User: The target is the dodecin domain-containing protein from Desulfocurvibacter africanus: MAVVKTIEIIAQSEKGFEDAVRTAVSEVAKSVRNIVSVWIKEFEAKVENNQVTVFRVTTKISFMVEK

The starting antibody Fv, numbered sequentially along each chain, is: VH: QVQLQQSGPELEKPGASVKISCKASGYTSTLDSINWVKQSHGKSLEWIGLINLKYGFTSYNQKFRGKATLTVDKSSSTAYMDLLSLTSEDSAVYFCARSNSLYGQMAYWGSGTPVTVSS VL: DIELTQSPAIMSASPGEKVTMTCSASSSVDDVHWYQQKSGTSPKRWIYDTSNLASGVPGRFSGSGSGNSYSLTISSVEAEDDATYYCQQYHSLRYTFGSGTKVEIK

This is the structural model for those sequences.
């Protein structure tokens, strides 16, 4: 029987929000298989000297765990 | 080998501020964070907040917003906690603990930094 | 934030007794972790992901539960089990500890 587990992961990228989401998934994928979804809770961009420097996402990543 | 070294005991007067540190050694990932945990004498554990070691984002227990500020020196893997406007209620042992966001468990703990606030 | 209520706050037991303590969450979580803390020391990871014993934890300990209700059981307490046990949730990045259950061994 498989159970879905959901975790909150924050990731960031200098390239954009899309790349930050890919980063979150790739980091989780190093430790788990069967990632099924990513829900984006928040978008945030860091600003330094009136310039956007980093794109950050707060995600909820769901994956299947065999029980 | 993962180790957490906390700074030594602090004695301060009411109204002062104090900054305590927690140096993390060993491998870090983008998922690793330092948690700060308060324990007053004879009392339960209170989670203060966390700071991610590589990205520097923070998450706080709302009770400690305005009281505690978490920072990190990424080059030395050292986390800091500033406690502001100290009162006797801030007297406690403050632990740092390392967690990974994927599983959320605090597998490694520092030995604690006692902070005493007296008149 | 998710509140964790532990019960009882304090319990006494004689060696050989079975003890069970509970951790109730204000909203559903996937798992909880448990920590053991002896007086004057740092907490130790004890049970992770609800039911997995950390390395070195005696087999008399077990954890169970789901959703809002979790428990830690010691099947036959020993003197070395005299400690405070805390549950912890991590569903969001705003972690929460339970209030703790102090186990006193007579």
């Amino acid at each position: 029987m498989a159970v879905v587990k959901t975790i909150e992961i924050i990731a960031q990228s200098e390239k954009g929000f899309e790349d930050a989401v890919r980063t979150a998934v790739s980091e989780v994928a190093k430790s788990v298989r069967n990632i099924v979804s990513v829900w984006i809770k928040e978008f945030e961009a860091k600003v330094e000297n009136n310039q956007v420097t980093v794109f950050r996402v707060t995600t909820k990543i769901s994956f299947m765990v065999e029980k | 080998q993962v180790q957490l070294q906390q700074s030594g005991p602090e004695l301060e007067k009411p109204g002062a501020s104090v900054k305590i540190s927690c140096k993390a050694s060993g491998y870090t990932s983008t998922l690793d964070s330092i948690n700060w945990v308060k324990q007053s004498h004879g009392k339960s554990l209170e989670w203060i907040g966390l700071i991610n070691l590589k990205y520097g984002f923070t998450s706080y227990n709302q009770k400690f917003r305005g009281k505690a500020t978490l920072t990190v020196d990424k080059s030395s893997s050292t986390a800091y906690m500033d406690l502001l406007s100290l009162t006797s209620e801030d007297s406690a042992v403050y632990f740092c603990a390392r967690s990974n966001s994927l599983y959320g468990q605090m597998a490694y703990w520092g030995s604690g930094t006692p902070v005493t606030v007296s008149s | 934030d998710i509140e964790l209520t532990q019960s009882p706050a304090i319990m006494s037991a004689s060696p050989g007794e079975k003890v069970t303590m509970t951790c109730s969450a204000s909203s559903s979580v996937d798992d909880v972790h448990w920590y053991q803390q002896k007086s004057g020391t740092s907490p130790k990871r004890w049970i992770y992901d609800t039911s997995n014993l950390a390395s070195g934890v005696p087999g008399r300990f077990s954890g169970s539960g789901s959703g809002n209700s979790y428990s830690l059981t010691i099947s036959s307490v020993e003197a070395e089990d005299d400690a405070t046990y805390y549950c912890q949730q991590y569903h969001s990045l705003r972690y929460t500890f339970g209030s703790g259950t102090k186990v006193e061994i007579k």

Reply: Every structure and outcome here is predicted, and none comes from measurement.

User: How does predicted affinity change with VH F57S plus VL L93G?

Reply: It falls, so the starting design remains the parent. F57 in CDR-H2 and L93 in CDR-L3 both pack against target I10, and the variant has no reliable pose. Serine and glycine probably leave that hydrophobic strand residue uncovered, though neither edit is tested alone.

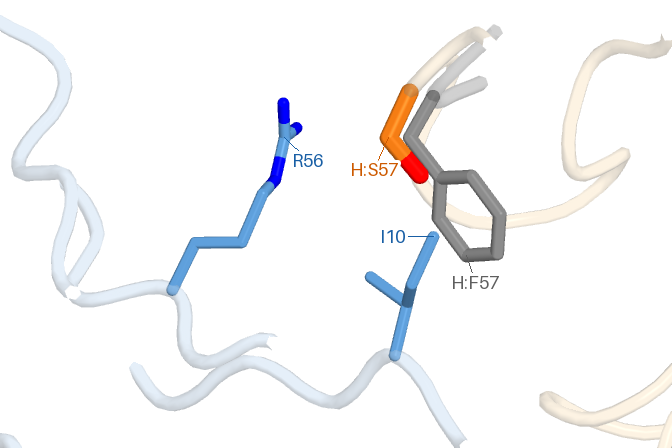
VH F57S near target I10 and R56, with the old side chain gray, the new one orange and the target blue. Here and below, any dashes link polar atoms that lie close in one sampled model; the description keeps to bonds found in a majority of the models.

User: Gain, loss or no change from VH Y55T?

Reply: A predicted loss. Y55 in CDR-H2 lies against target A11 and Q12, with a backbone hydrogen bond to target R56. Threonine yields no dependable pose, perhaps because it cannot cover the surface a ring does.

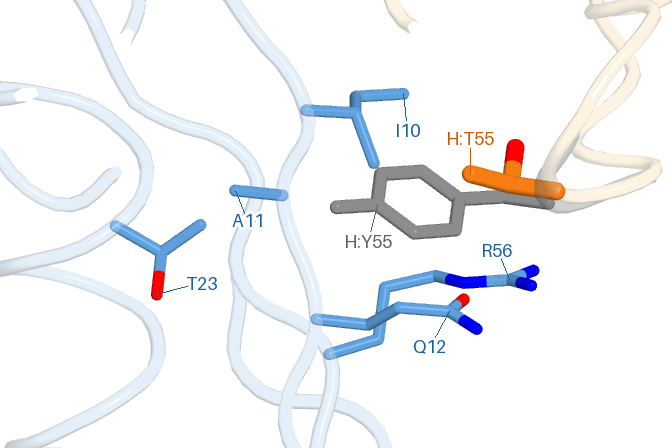
VH Y55T, overlaid on the parent's pose, near target A11, Q12 and R56.

User: Does VH S101M with VL D30V undermine the parent?

Reply: Yes, predicted binding weakens. S101 in CDR-H3 only grazes target E8 and I9, while D30 in CDR-L1 brushes target K5 and T6. The variant cannot be placed with confidence, and such faint contacts do not explain why.

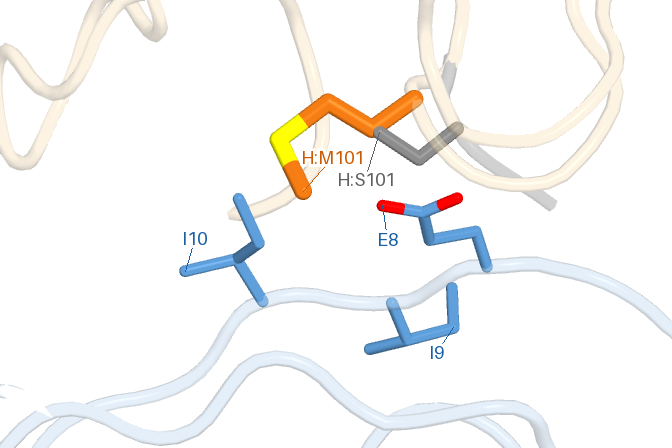
VH S101M, overlaid on the parent's pose, near target E8, I9 and I10.

User: Is VL D30Y alone favourable for binding?

Reply: Yes, it is predicted to be favourable and becomes the parent. Tyrosine packs against target K5, plausibly along the lysine's hydrocarbon stem. Elsewhere, VH L102 gains packing on target F63, and VL L93 a backbone hydrogen bond to target E8.

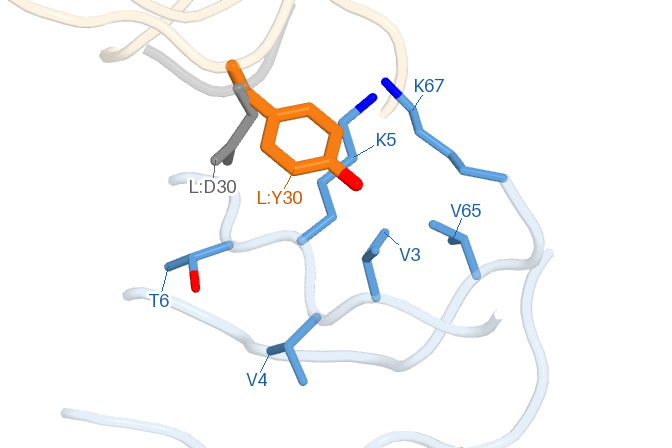
VL D30Y near target K5, T6 and K67.

User: What happens to predicted affinity with VH Y55Q and VL Y90Q?

Reply: It drops sharply. Y55 supplies the packing on target A11 and Q12, while Y90 in CDR-L3 both packs against and hydrogen-bonds to target K5. No convincing pose remains. Glutamine can hydrogen-bond but lacks a flat aromatic face, which could matter at either site.

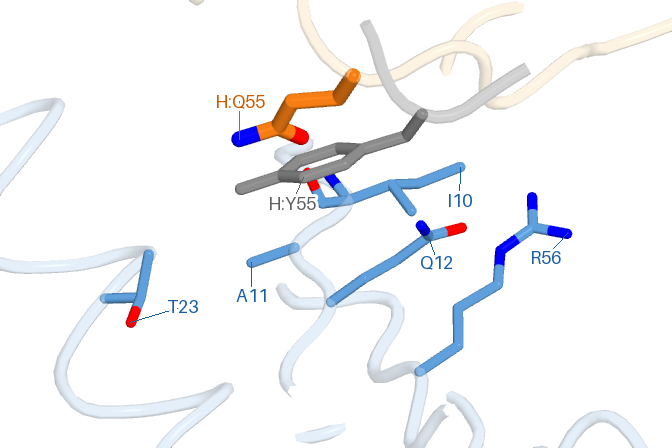
VH Y55Q near target A11, Q12 and R56.

User: Is VH Y55T a gain, a loss or neither on this parent?

Reply: A large predicted loss. The model again cannot settle on a pose, so VL Y30 apparently does not compensate for removing the ring from target A11 and Q12.

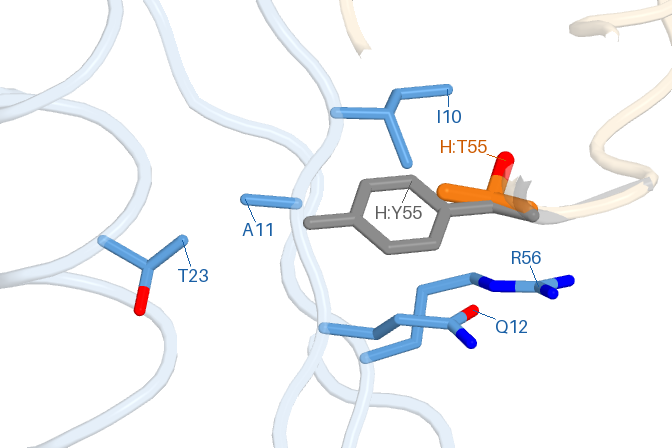
VH Y55T, superimposed on the parent's pose, beside target A11, Q12 and R56.

User: Do VH T30V and VH F57Y undermine what the parent does well?

Reply: No, they are predicted to build on it, and both carry forward. V30 in CDR-H1 keeps threonine's packing on the target's helical E27 but gives up the hydrogen bond. Y57 stays on target I10 and no longer packs on target R56.

VL Y30 gains hydrogen bonds to the backbone of target T6 and, through its own backbone, to target K67. Meanwhile, target K5 loses its contacts with VL D49 and Y90. These trades do not single out either edit as the cause.

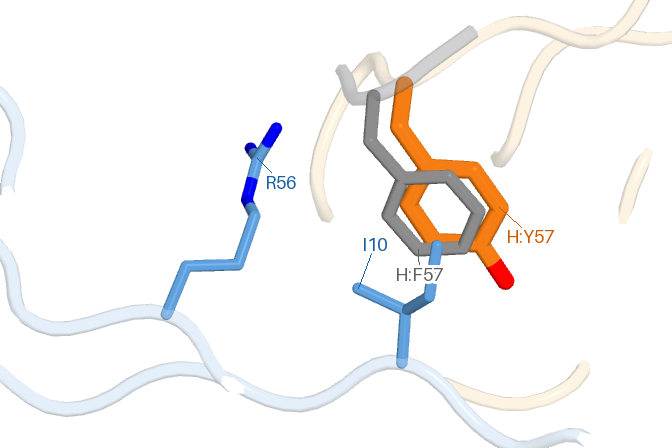
VH F57Y near target I10 and R56.

User: Is VH L102A with VL D31P a favourable change?

Reply: No, it is predicted to be strongly unfavourable. L102 in CDR-H3 packs against target I7, V32 and F63, whereas alanine merely skims target I7, I9 and S31. Proline removes the salt bridges from D31 in CDR-L1 to target K5 and K67, and VL Y30 loses its hydrogen bonds.

VH L31 now reaches target V28, and VL D49 pairs with target K5 again, but the lost packing and charge probably outweigh this.

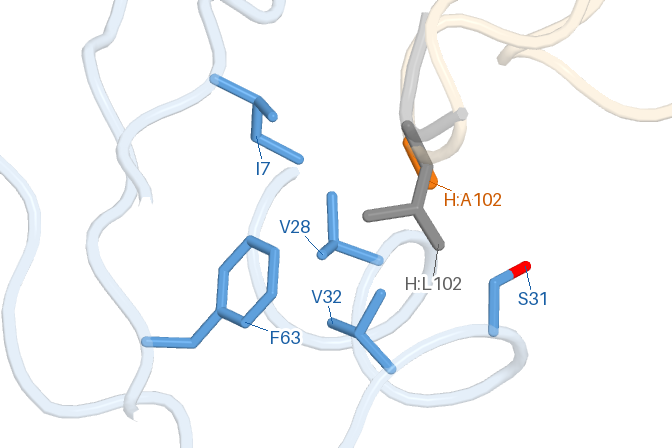
VH L102A near target I7, V32 and F63.

User: Describe the change in predicted affinity from VH Y55F plus VH Y57F.

Reply: It holds about steady, and the parent stays. F55 keeps the packing on target A11 and Q12 and the backbone hydrogen bond to target R56, while F57 still covers target I10. The rings seem to matter more than their hydroxyls.

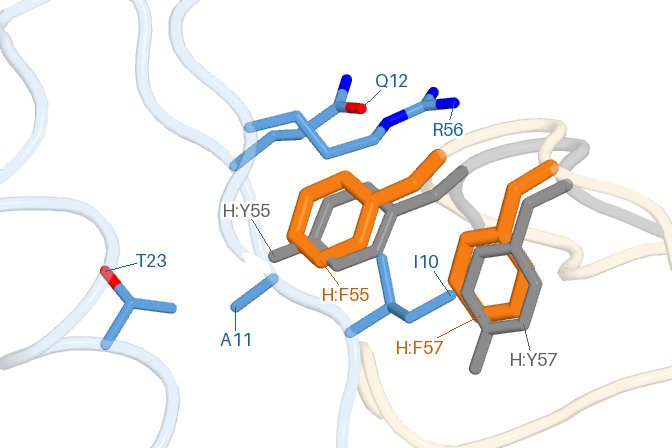
VH Y55F and Y57F near target I10, A11, Q12 and R56.

User: Gain, loss or no change from VH Y55K and VL Y30S?

Reply: A large predicted loss, with no trustworthy pose. Serine removes the ring from target K5. Lysine replaces the ring on target A11 and Q12 with a positive charge, which nearby target R56 may repel. Their separate effects are unknown.

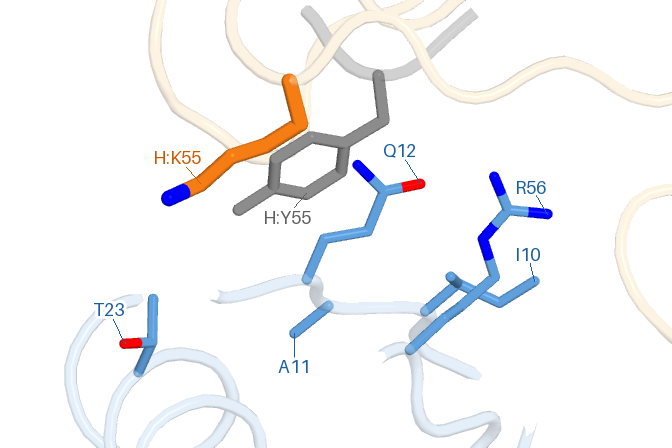
VH Y55K near target A11, Q12 and R56.

User: Does VH L102Y undermine the parent?

Reply: Yes, predicted binding is far weaker, and the pose becomes uncertain. Leucine sits among target I7, V32 and F63, a hydrophobic patch that may be too cramped for a rigid ring with a polar tip.

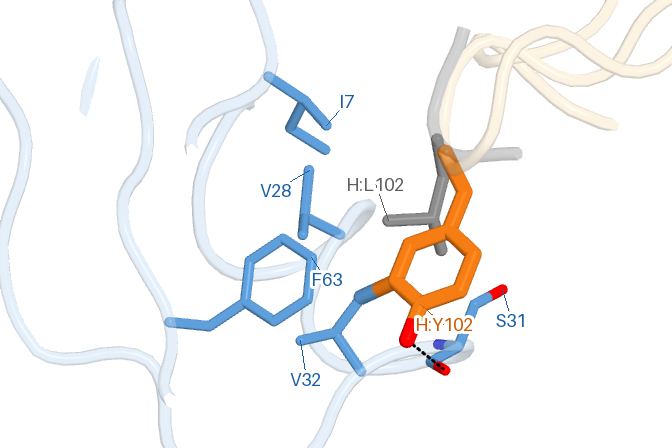
VH L102Y near target I7, V32 and F63.

User: Is VL D31E favourable?

Reply: It is predicted to be roughly neutral and is not kept. Glutamate preserves the salt bridge to target K5, but target K67 loses both its salt bridge and its hydrogen bond to the VL Y30 backbone. Pairing with K5 may be the more important job.

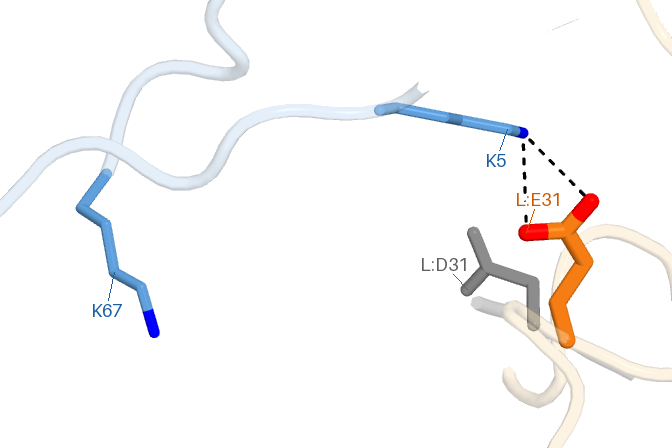
VL D31E near target K5 and K67.

User: How does predicted affinity respond to VH L31S with VH Y57W?

Reply: It falls steeply, and no reliable pose emerges. L31 in CDR-H1 packs against target I9 and E27, linking strand and helix, and serine is probably too small for that. Tryptophan may also crowd target I10, where Y57 sits. Either edit could be responsible.

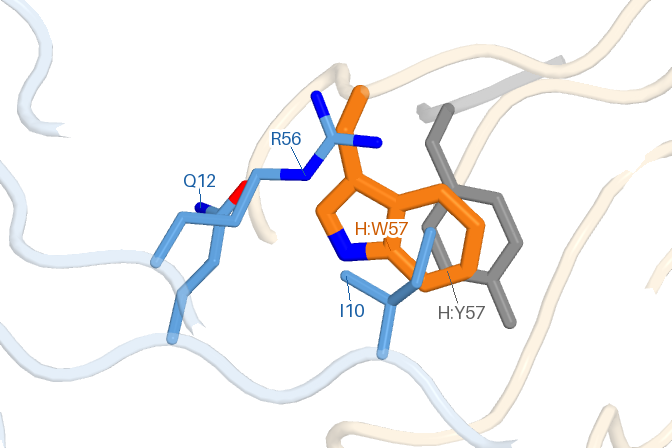
VH Y57W near target I10, Q12 and R56.

User: Gain, loss or no change from VH L102V?

Reply: A predicted gain, making this the parent. Valine keeps target I7 and trades target V32 and F63 for V28 on the helix. A compact branched side chain seems to suit this spot between strand and helix, where alanine makes little contact and tyrosine may not fit.

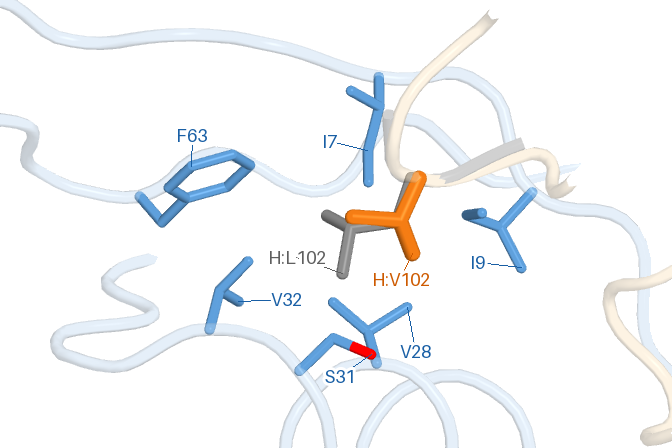
VH L102V near target I7, V28, V32 and F63.

User: Does VL H91E undermine the parent's binding?

Reply: No, it is predicted to improve it and carries forward. H91 in CDR-L3 has no consistent target contact, and glutamate only grazes target K60. However, target K5 regains its salt bridge with VL D49 and its hydrogen bond with VL Y90.

VL Y30 swaps its hydrogen bond to target T6 for packing, and VL S92 loses a hydrogen bond to target E8. The benefit may be indirect, or reflect added negative charge near the target's lysines.

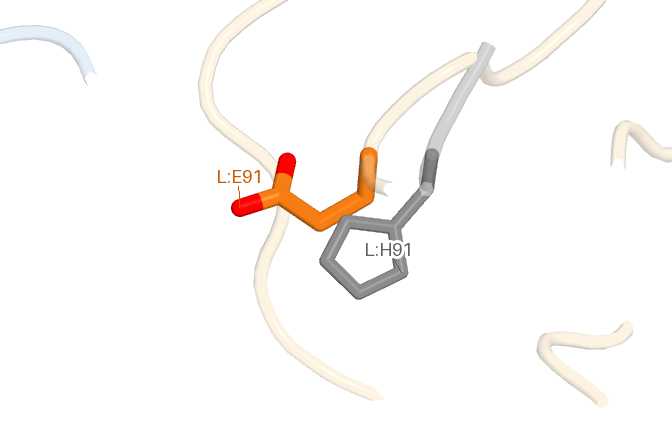
VL H91E, with no target residue close enough to draw.

User: Is VH Y55T favourable on this parent?

Reply: No, it is predicted to be strongly unfavourable, again without a credible pose. The accumulated edits apparently cannot stand in for the ring on target A11 and Q12.

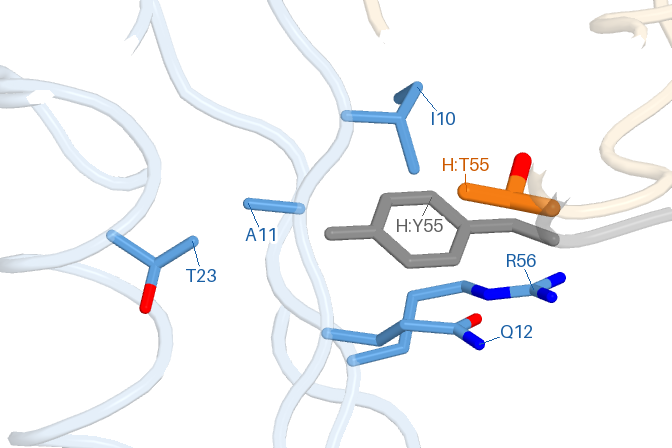
VH Y55T near target A11, Q12 and R56.

User: Describe the change in predicted affinity from VL D31L.

Reply: It falls sharply. Leucine cannot form aspartate's salt bridges to target K5 and K67, and only brushes K5. VH V102 also loses target V28, VL Y30 loses its packing on target T6, and VL Y90 its hydrogen bond to K5. Since glutamate is tolerated here, negative charge looks like the requirement.

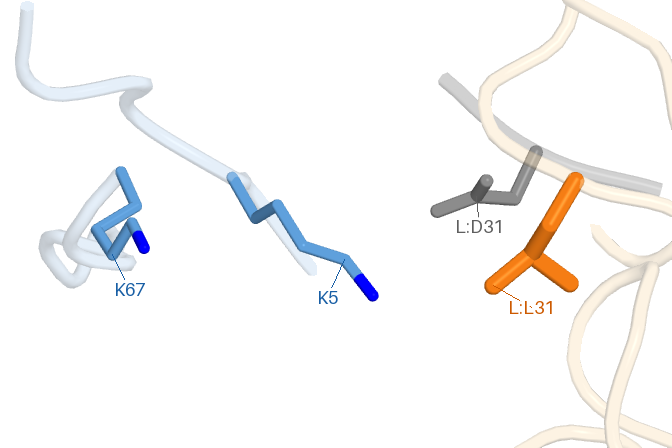
VL D31L near target K5 and K67.

User: Gain, loss or no change from VL Y30D?

Reply: Essentially no predicted change, so the parent stays. Tyrosine packs against target K5 and T6, while aspartate packs against K5 and hydrogen-bonds to the T6 backbone. Tyrosine's earlier advantage therefore seems to depend on the surrounding residues.

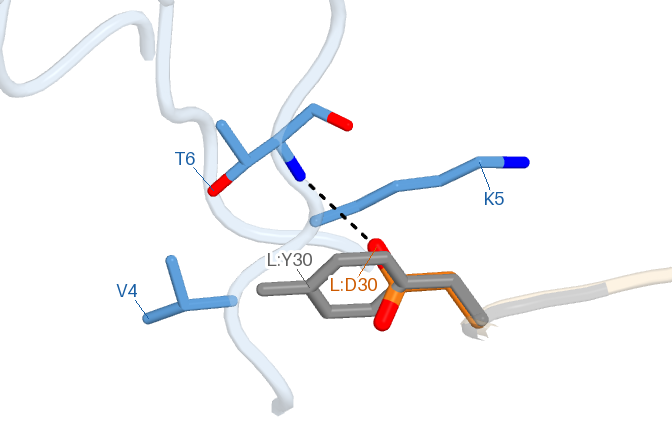
VL Y30D near target V4, K5 and T6.

User: Which design is best overall, and what does this target want from a binder?

Reply: The best carries VH T30V, F57Y and L102V with VL D30Y and H91E. It has a confidently modelled interface and is predicted to bind far better than the starting design: VH: QVQLQQSGPELEKPGASVKISCKASGYTSVLDSINWVKQSHGKSLEWIGLINLKYGYTSYNQKFRGKATLTVDKSSSTAYMDLLSLTSEDSAVYFCARSNSVYGQMAYWGSGTPVTVSS VL: DIELTQSPAIMSASPGEKVTMTCSASSSVYDVHWYQQKSGTSPKRWIYDTSNLASGVPGRFSGSGSGNSYSLTISSVEAEDDATYYCQQYESLRYTFGSGTKVEIK

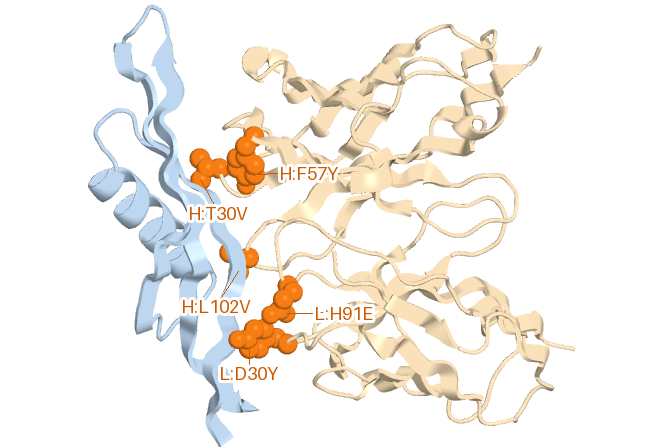
The final complex, with the target pale blue, the binder pale orange and side chains that differ from the start as orange spheres.

The predictions favour hydrophobic cover along the target's I7 to Q12 stretch and the neighbouring helix. That means tyrosine or phenylalanine at VH 55, against target A11 and Q12, and at VH 57, against target I10. VH 102 is best as valine, against target I7 and V28. Leucines at VH 31 and VL 93 add cover on target I9 and I10, though neither is tested alone.

Around target K5, they favour an acidic residue at VL 31, supported by VL D49 and Y90. Glutamate is preferred over histidine at VL 91, while VL 30 accepts tyrosine or aspartate in the final setting.

They argue against removing the ring at VH 55, putting tyrosine at VH 102, or losing the negative charge at VL 31.